Side-chain chemistry at a minibinder interface with L-threonylcarbamoyladenylate synthase

A surface that mixes exposed hydrophobic groups with charges of both signs poses a difficult chemical problem. A binder must cover the nonpolar groups while compensating any polar group that it removes from water. That problem was examined here with a 64-residue minibinder against L-threonylcarbamoyladenylate synthase from Bacteroidota. All structures and outcomes were model predictions, and experiments might show different effects on binding.

Target sequence: MNNFSAFDDDLEQALATLIDGGIILYPTDTIWGLGCDATNDQAVKRIFDIKKRPSHNPFIILVHSEAMLLKYVEEVPEIAFELIENAKQPLTLIFPKAKKISPLVCGQDNSIAIRVVNEPFCKALISTLKKPIVSTSANISGEPNPAIFSEIHQTIKQSVDYIVKYRQQDTTCHQPSSIIKILSNNKIEKIR

Starting binder sequence: QPRIGGMTAEEFDALPFREQLRELGREVSRIKSSAGKRKVVVQFIPAAKEYDDDEWEEFLAYLQ

Predicted complex (target, then binder):
């Protein structure tokens, strides 16, 4: 029928790459990211290496829905759902107790940063993979975050196993997500 | 097409998640078996197909 999207080949290739424990460069509802299966320790280690990122600097993981989010945190207080439902811009929440995920994506205190992504390629990819995906900026740690695909340094592009073609020509400057930390007793702390 | 609270699956999907949980909580309270509850939940939250038995029990407890 006519249900092929602009990214069906990308979905197939990115999915195969992620299943094999590979790294993708892909567009999100914020900026372009480096990604891997967030439950695969070796893939996560490889992203740290590519970025020259100090260990114990956690990554954001993407999930396709609140129902999926529940799998990866021990408790989701009412305020978290309220924040997600009311968000007008991409929002990342930091939860205090991660589960069923690589410890390498978590903070030293076992906290985890999760975004329910609102971007059609990401939602389709995560839904098919059935695993959360790492999302981190496509740059060497400490260098400026690229705002669009053409700003991504060639060394980063050469280090990944698959580069998504969808949206490479998009010159809309997106911003990183807001970040709110969930504390005990439905308290929150805005990080950015 | 299955309905919940007078809604189609598409109408249900458009609800905020907390409202989805409330509607599911009401619906599953009418069903005795865990397997029957699970079948209904999967019809309206497709992501729940991905739950293992422990994740399902945690979600079911969350609906209460």
């Amino acid at each position: 029928m006519n249900n092929f999207s602009a990214f069906d080949d990308d979905l197939e290739q990115a999915l195969a790459t992620l299943i094999d424990g590979g790294i993708i460069l892909y567009p999100t509802d914020t900026i372009w990211g480096l990604g891997c299966d967030a439950t695969n320790d070796q893939a996560v280690k490889r992203i740290f290496d590519i970025k020259k990122r100090p260990s114990h600097n956690p990554f954001i993981i993407l999930v396709h829905s609140e129902a999926m989010l529940l799998k990866y945190v021990e408790e989701v207080p009412e305020i978290a759902f309220e924040l997600i439902e009311n968000a007008k811009q991409p929002l990342t929440l930091i939860f205090p107790k991660a589960k069923k995920i690589s410890p390498l994506v978590c903070g030293q205190d076992n906290s985890i940063a999760i975004r329910v992504v609102n971007e059609p390629f990401c939602k389709a990819l995560i839904s098919t993979l059935k695993k959360p995906i790492v999302s981190t900026s496509a740059n060497i740690s400490g260098e400026p975050n690229p705002a669009i695909f053409s700003e991504i340094h060639q060394t980063i592009k050469q280090s990944v196993d698959y580069i998504v073609k969808y949206r490479q020509q998009d010159t809309t400057c997106h911003q990183p997500s807001s970040i709110i930390k969930i504390l005990s007793n439905n308290k929150i702390e805005k990080i950015r | 097409q299955p309905r919940i609270g007078g809604m189609t699956a598409e109408e249900f999907d458009a609800l905020p998640f907390r409202e989805q949980l409330r509607e599911l909580g009401r619906e599953v309270s009418r069903i005795k078996s865990s397997a029957g509850k699970r079948k209904v939940v999967v019809q309206f939250i497709p992501a729940a197909k991905e739950y293992d038995d422990d994740e399902w029990e945690e979600f079911l407890a969350y609906l209460q």

The site comprised hydrophobic target residues, including A67, L70 and F81, together with the acidic E78, E82 and E85 and the basic K71, K99, K100 and K130. In the starting model, binder F17, F59 and Y62 lay against the hydrophobic part, binder R18 faced the glutamates, and binder E50, D52, E55 and E58 met the lysines. Every edit was made in the binder, and each mutant was compared with the parent, meaning the best design up to that point.

1. A47K+E58G gave a large predicted loss, and the mutant could not be placed reliably on the target. In the parent, A47 in helix 4 grazed target H64, S65 and A67, while E58 in helix 5 formed a salt bridge with target K99. Lysine may have crowded the first position, and glycine removed a charge partner and may have loosened its helix. The two effects could not be separated.

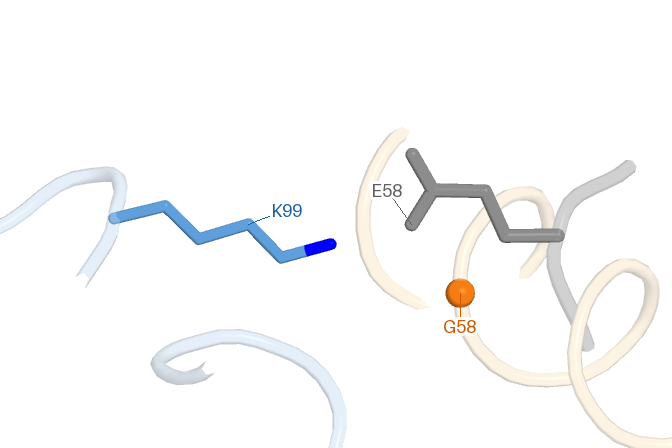
E58G near target K99, with the old side chain in gray, the new one in orange and target residues in blue. Here and below, any dashes link polar atoms that lie close in one sampled model; the text counts only contacts that most of the models share.

2. K39R scored level with the parent and was not retained. Neither side chain at this helix 3 position touched the target consistently, and the charge was conserved. New contacts elsewhere, including a salt bridge from binder R22 to target E78, brought no net predicted benefit.

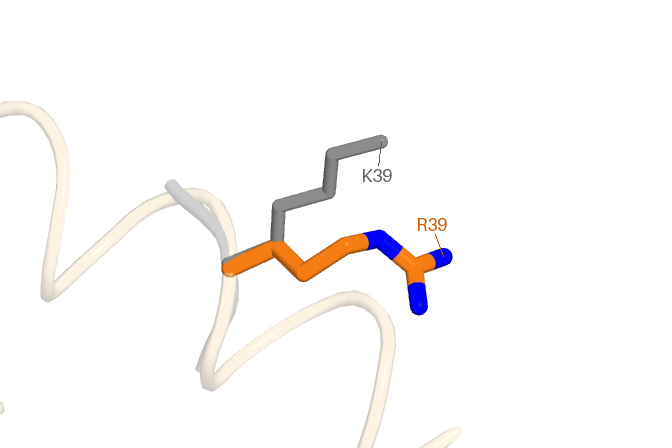
K39R, with no target residue near enough to be drawn.

3. P16Y+Y62M was predicted to impair binding severely. The loop residue P16 had rested against target E85, and Y62 in helix 5 had packed on target F81 while hydrogen bonding to the backbone of target V76. Methionine has no hydroxyl for that bond, and tyrosine brings bulk and backbone freedom that proline lacks. With no dependable model of the complex, either remained a possible cause.

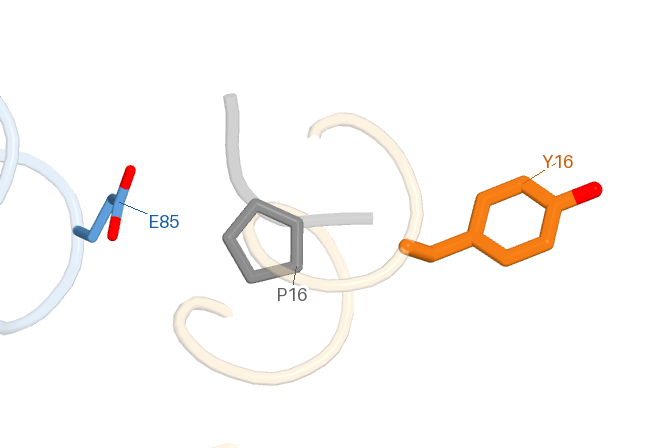
P16Y beside target E85, with the mutant laid onto the parent's pose.

4. A61R produced a large predicted gain and became the parent. Neither alanine nor arginine at this helix 5 position made a steady contact with the target, so the contacts did not explain the result. An effect on the helix or on the binder's overall charge was conceivable.

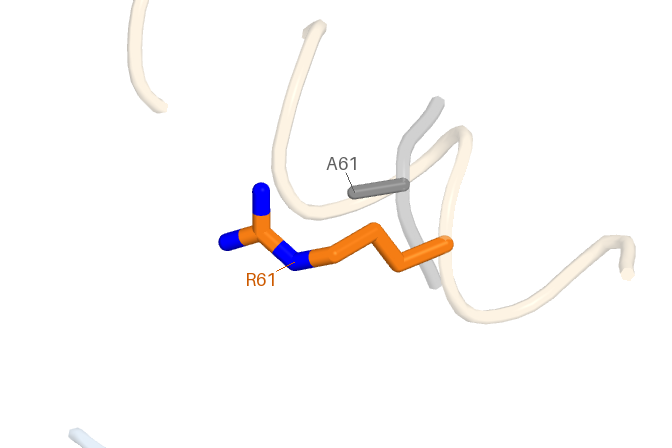
A61R, with no target residue within drawing range.

5. E55D was computed to be strongly unfavorable. E55 in helix 5 had packed on target K71 and K100 and formed a salt bridge with the latter. Aspartate, shorter by a methylene group, kept the bridge and the K71 contact but no longer packed on K100. Preserving the charge was evidently insufficient. Its shorter reach and poorer helix propensity may both have mattered.

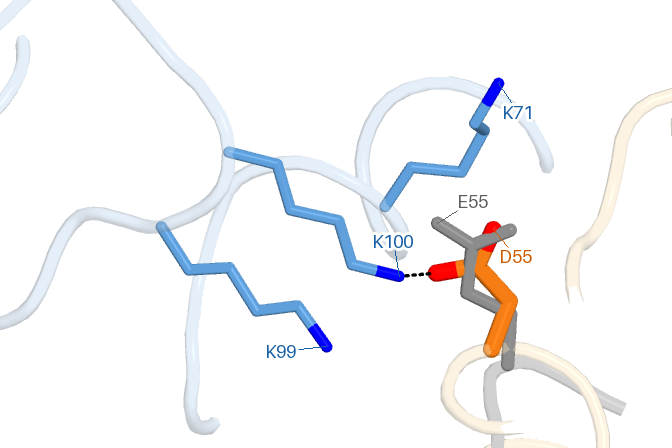
E55D among target K71, K99 and K100.

6. A35E+E58Q scored above the parent, and both edits were carried forward. Position 35 in helix 3 stayed clear of the target. At position 58, the salt bridge to target K99 became a hydrogen bond, and the glutamine also bonded to the backbone of target L70, V73 and E74. An amide can donate hydrogen bonds to backbone carbonyls, which a carboxylate cannot. This offered a plausible reason for the gain, although A35E may have contributed.

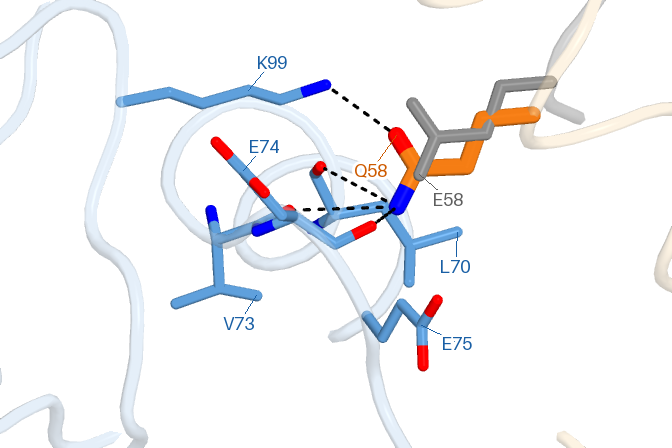
E58Q with target L70, V73, E74, E75 and K99.

7. F17Y+Q58I scored far below the parent and yielded no trustworthy binding arrangement. F17 in helix 2 had packed on target E66, A67 and F81, with a backbone hydrogen bond to target E85. Tyrosine added a hydroxyl to this ring, while isoleucine could reproduce none of the side-chain hydrogen bonds of Q58. Either mismatch could have been responsible.

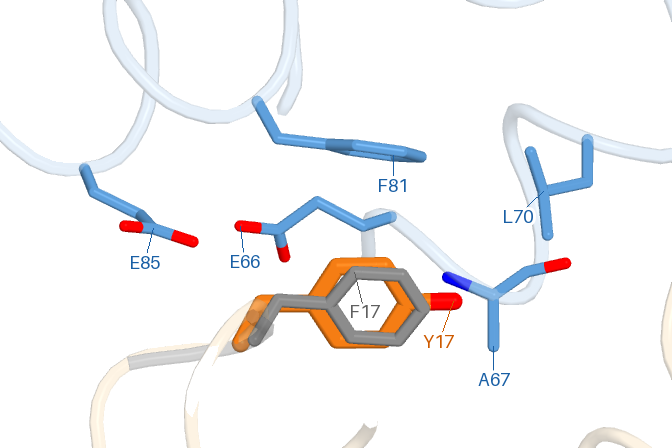
F17Y laid onto the parent's pose, with target E66, A67, L70, F81 and E85.

8. With Q58K+Y62G, a large loss was predicted, and the binder's position was again uncertain. Lysine placed a positive charge where Q58 had bonded to target K99. Glycine removed the side chain that had covered target L70 and F81 and reached the V76 backbone. Charge repulsion and lost packing were both reasonable explanations.

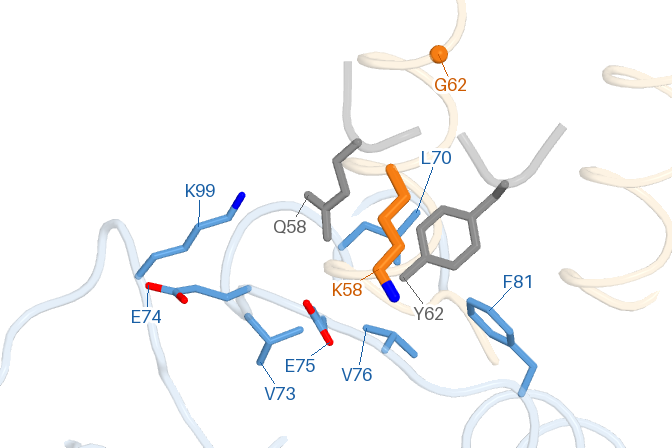
Q58K+Y62G laid onto the parent's pose, near target L70, V76, F81 and K99.

9. P16A+Y62R was predicted to be harmless but offered no advantage, so the parent stood. A16 still lay against target E85, and binder E50 gained a backbone hydrogen bond to target K71. R62, like tyrosine, packed on target L70 and F81 and bonded to the V76 backbone. Arginine combines a long aliphatic stem with a donor at its tip, which suggested that these features could substitute for the phenol.

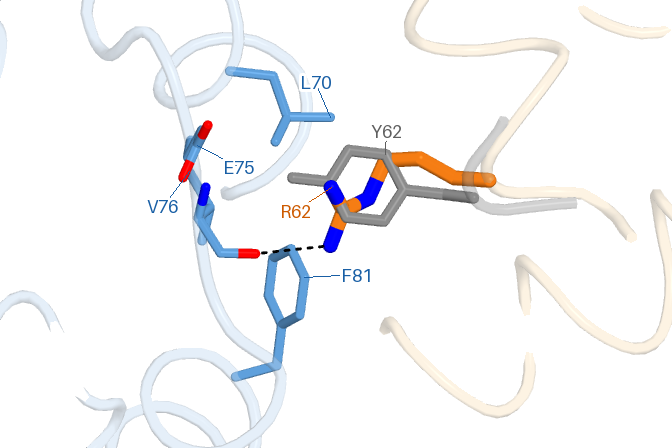
Y62R with target L70, E75, V76 and F81.

10. E50A+Y62M led to a clear predicted loss. E50 in helix 4 had packed on target K130, whereas alanine only brushed target K71. M62 preserved the packing on target L70 and F81 but lost the bond to the V76 backbone. The contrast with arginine pointed toward that bond, though the shortening at position 50 confounded the comparison.

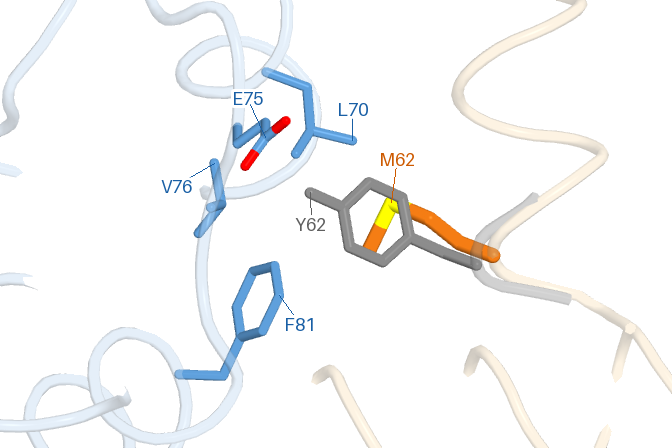
Y62M with target L70, E75, V76 and F81.

11. I45V+E55V left predicted binding essentially unchanged and was set aside. The loop position 45 barely reached target A67 with either side chain. V55 gave up the contacts with target K71 and K100 and packed on target L70 instead. Elsewhere, binder A47 settled against target A67, and binder R18 lost its salt bridge to target E78. New nonpolar contact may have offset these losses, a compensation that aspartate at position 55 had not provided.

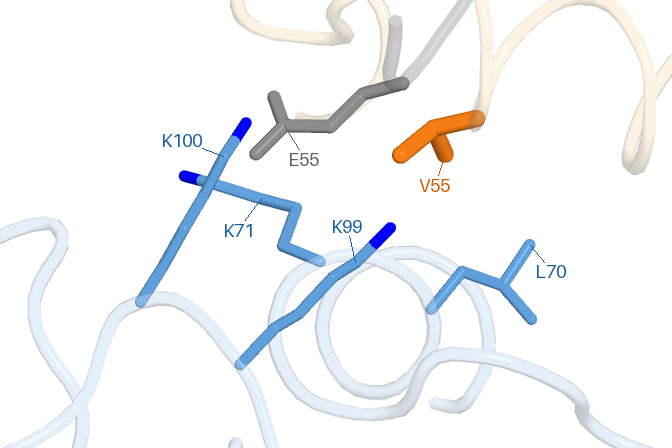
E55V with target L70, K71, K99 and K100.

12. F17Y+D52E was predicted to be very harmful. Y17 kept its contacts with target E66, F81 and E85 but no longer packed on target A67. The loop residue D52 had formed a salt bridge with target K100, which the longer glutamate scarcely reached. Binder Q58 also lost its bond to target K99, although it and binder Y51 now packed on target L70. Both edits were chemically conservative, suggesting a sensitivity to geometry at one or both positions.

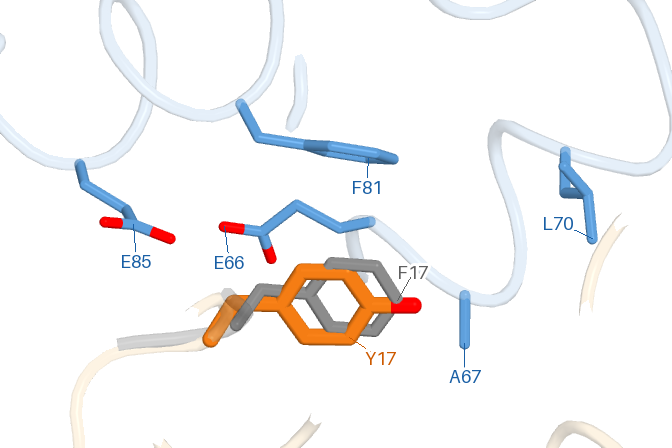
F17Y with target E66, A67, L70, F81 and E85.

13. V42E+W56F was computed to be favorable, and the mutant became the parent. Neither position 42 in helix 3 nor position 56 in helix 5 engaged the target steadily, before or after. However, binder F17 now packed on target L70, and binder Y62 on target V76. The edits may have adjusted the fold so that these rings seated better, but their separate contributions were unknown.

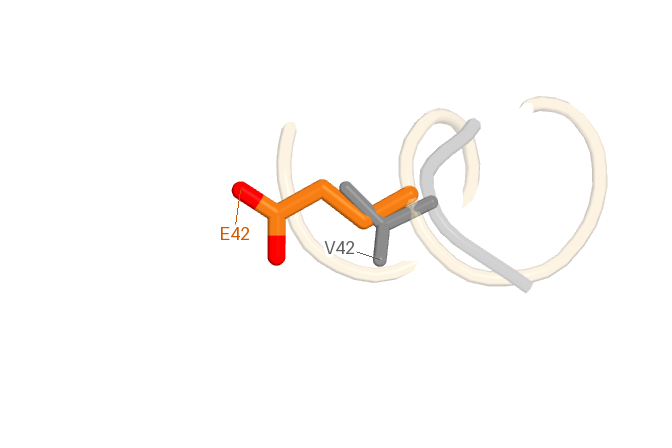
V42E, with no target residue close enough to appear.

14. E50A+Y62F was predicted to impair binding greatly. Alanine at position 50 only skimmed target K71 and K130. F62 kept the contact with target F81 but lost the packing on L70 and V76 and the bond to the V76 backbone. A salt bridge between binder D54 and target K100 also disappeared. The missing hydroxyl was a likely cause, although this pair did not isolate it.

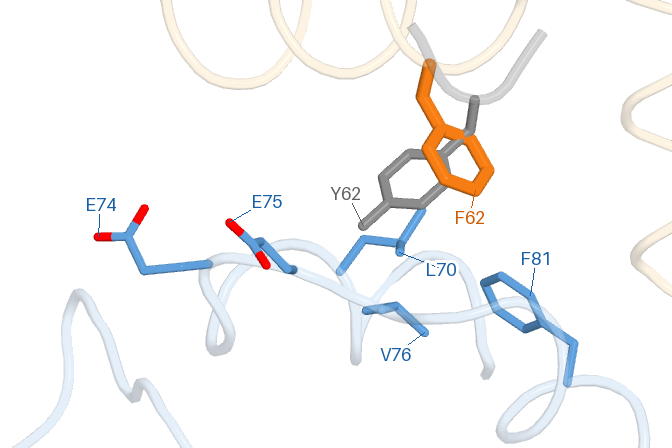
Y62F with target L70, E74, E75, V76 and F81.

15. R18L+E50K incurred a large predicted loss, with no credible placement of the binder. R18 in helix 2 had formed salt bridges with target E78 and E85 and packed on target F81, E82 and E85. Leucine could not pair with these carboxylates, and K50 introduced a positive charge where glutamate had lain against target K130. Both changes plausibly worked against the site's charge pattern.

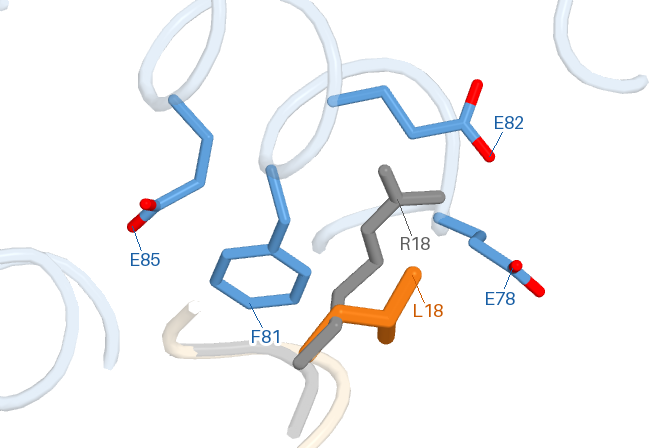
R18L with target E78, F81, E82 and E85.

16. Y62F alone scored far below the parent. The ring again retained only its contact with target F81, and new packing of binder R18 on target E78 did not compensate. Removing the hydroxyl was therefore sufficient for a large predicted loss. Its bond to the target V76 backbone probably also held the ring against target L70 and V76.

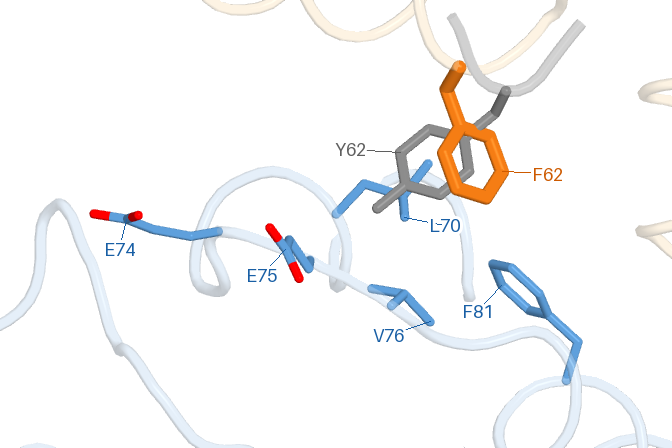
The single edit Y62F with target L70, E74, E75, V76 and F81.

17. F59V was computed to be highly unfavorable. F59 in helix 5 had packed on target L70, which the smaller valine hardly reached. Binder Q58 lost its bond to the target V73 backbone, while binder E50 gained a backbone bond to target K71. Hydrophobicity without sufficient size appeared inadequate here, and valine's branching may also have disturbed the helix.

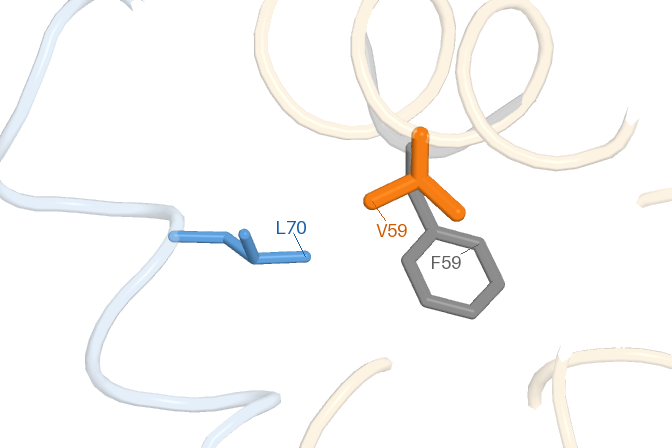
F59V beside target L70.

18. D54S had no appreciable predicted effect, and the parent was kept. D54 in helix 5 had formed a salt bridge with target K100, which serine only grazed. That bridge seemed dispensable, perhaps because binder D52 and E55 were available to the same lysine.

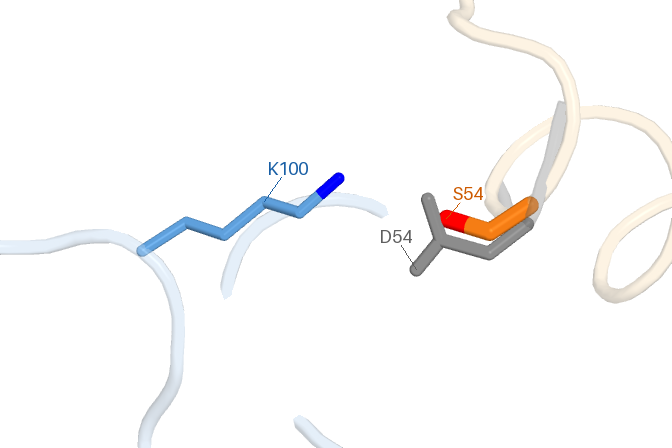
D54S beside target K100.

The best design was mutant 13, which carried A35E+V42E+W56F+E58Q+A61R. It scored far above the starting binder, and its interface was modelled with confidence. Of the edited positions, only 58 contacted the target steadily.

Final binder sequence: QPRIGGMTAEEFDALPFREQLRELGREVSRIKSSEGKRKVVEQFIPAAKEYDDDEFEQFLRYLQ

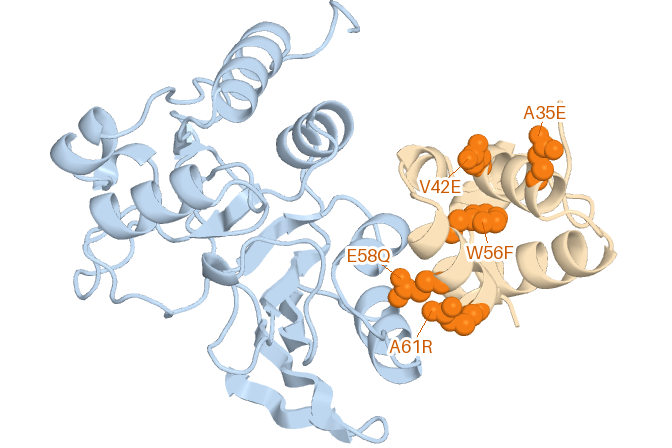
The final complex, with the target in pale blue, the binder in pale orange and side chains that differ from the start as orange spheres.

Taken together, the predictions favored hydrophobic cover of target A67, L70 and F81, surrounded by well-placed polar partners. Binder position 59 preferred phenylalanine to valine, and position 62 called for a long side chain able both to pack and to donate a hydrogen bond to the target V76 backbone, as tyrosine and arginine did. On the evidence of paired edits, the models also favored keeping binder F17 on the hydrophobic patch, R18 against target E78 and E85, and D52 beside target K100, with glutamine at position 58 to engage the target's V73 and E74 backbone and K99. Binder Y51, never varied, bonded to the target A67 backbone. The clearest edits to avoid were Y62F, F59V and E55D, while lysines facing the target's own lysines were suspect. Individual salt bridges from binder positions 54 and 55 could be spared in some settings, and the predicted gains from A61R and V42E+W56F indicated that positions outside the interface also deserved attention.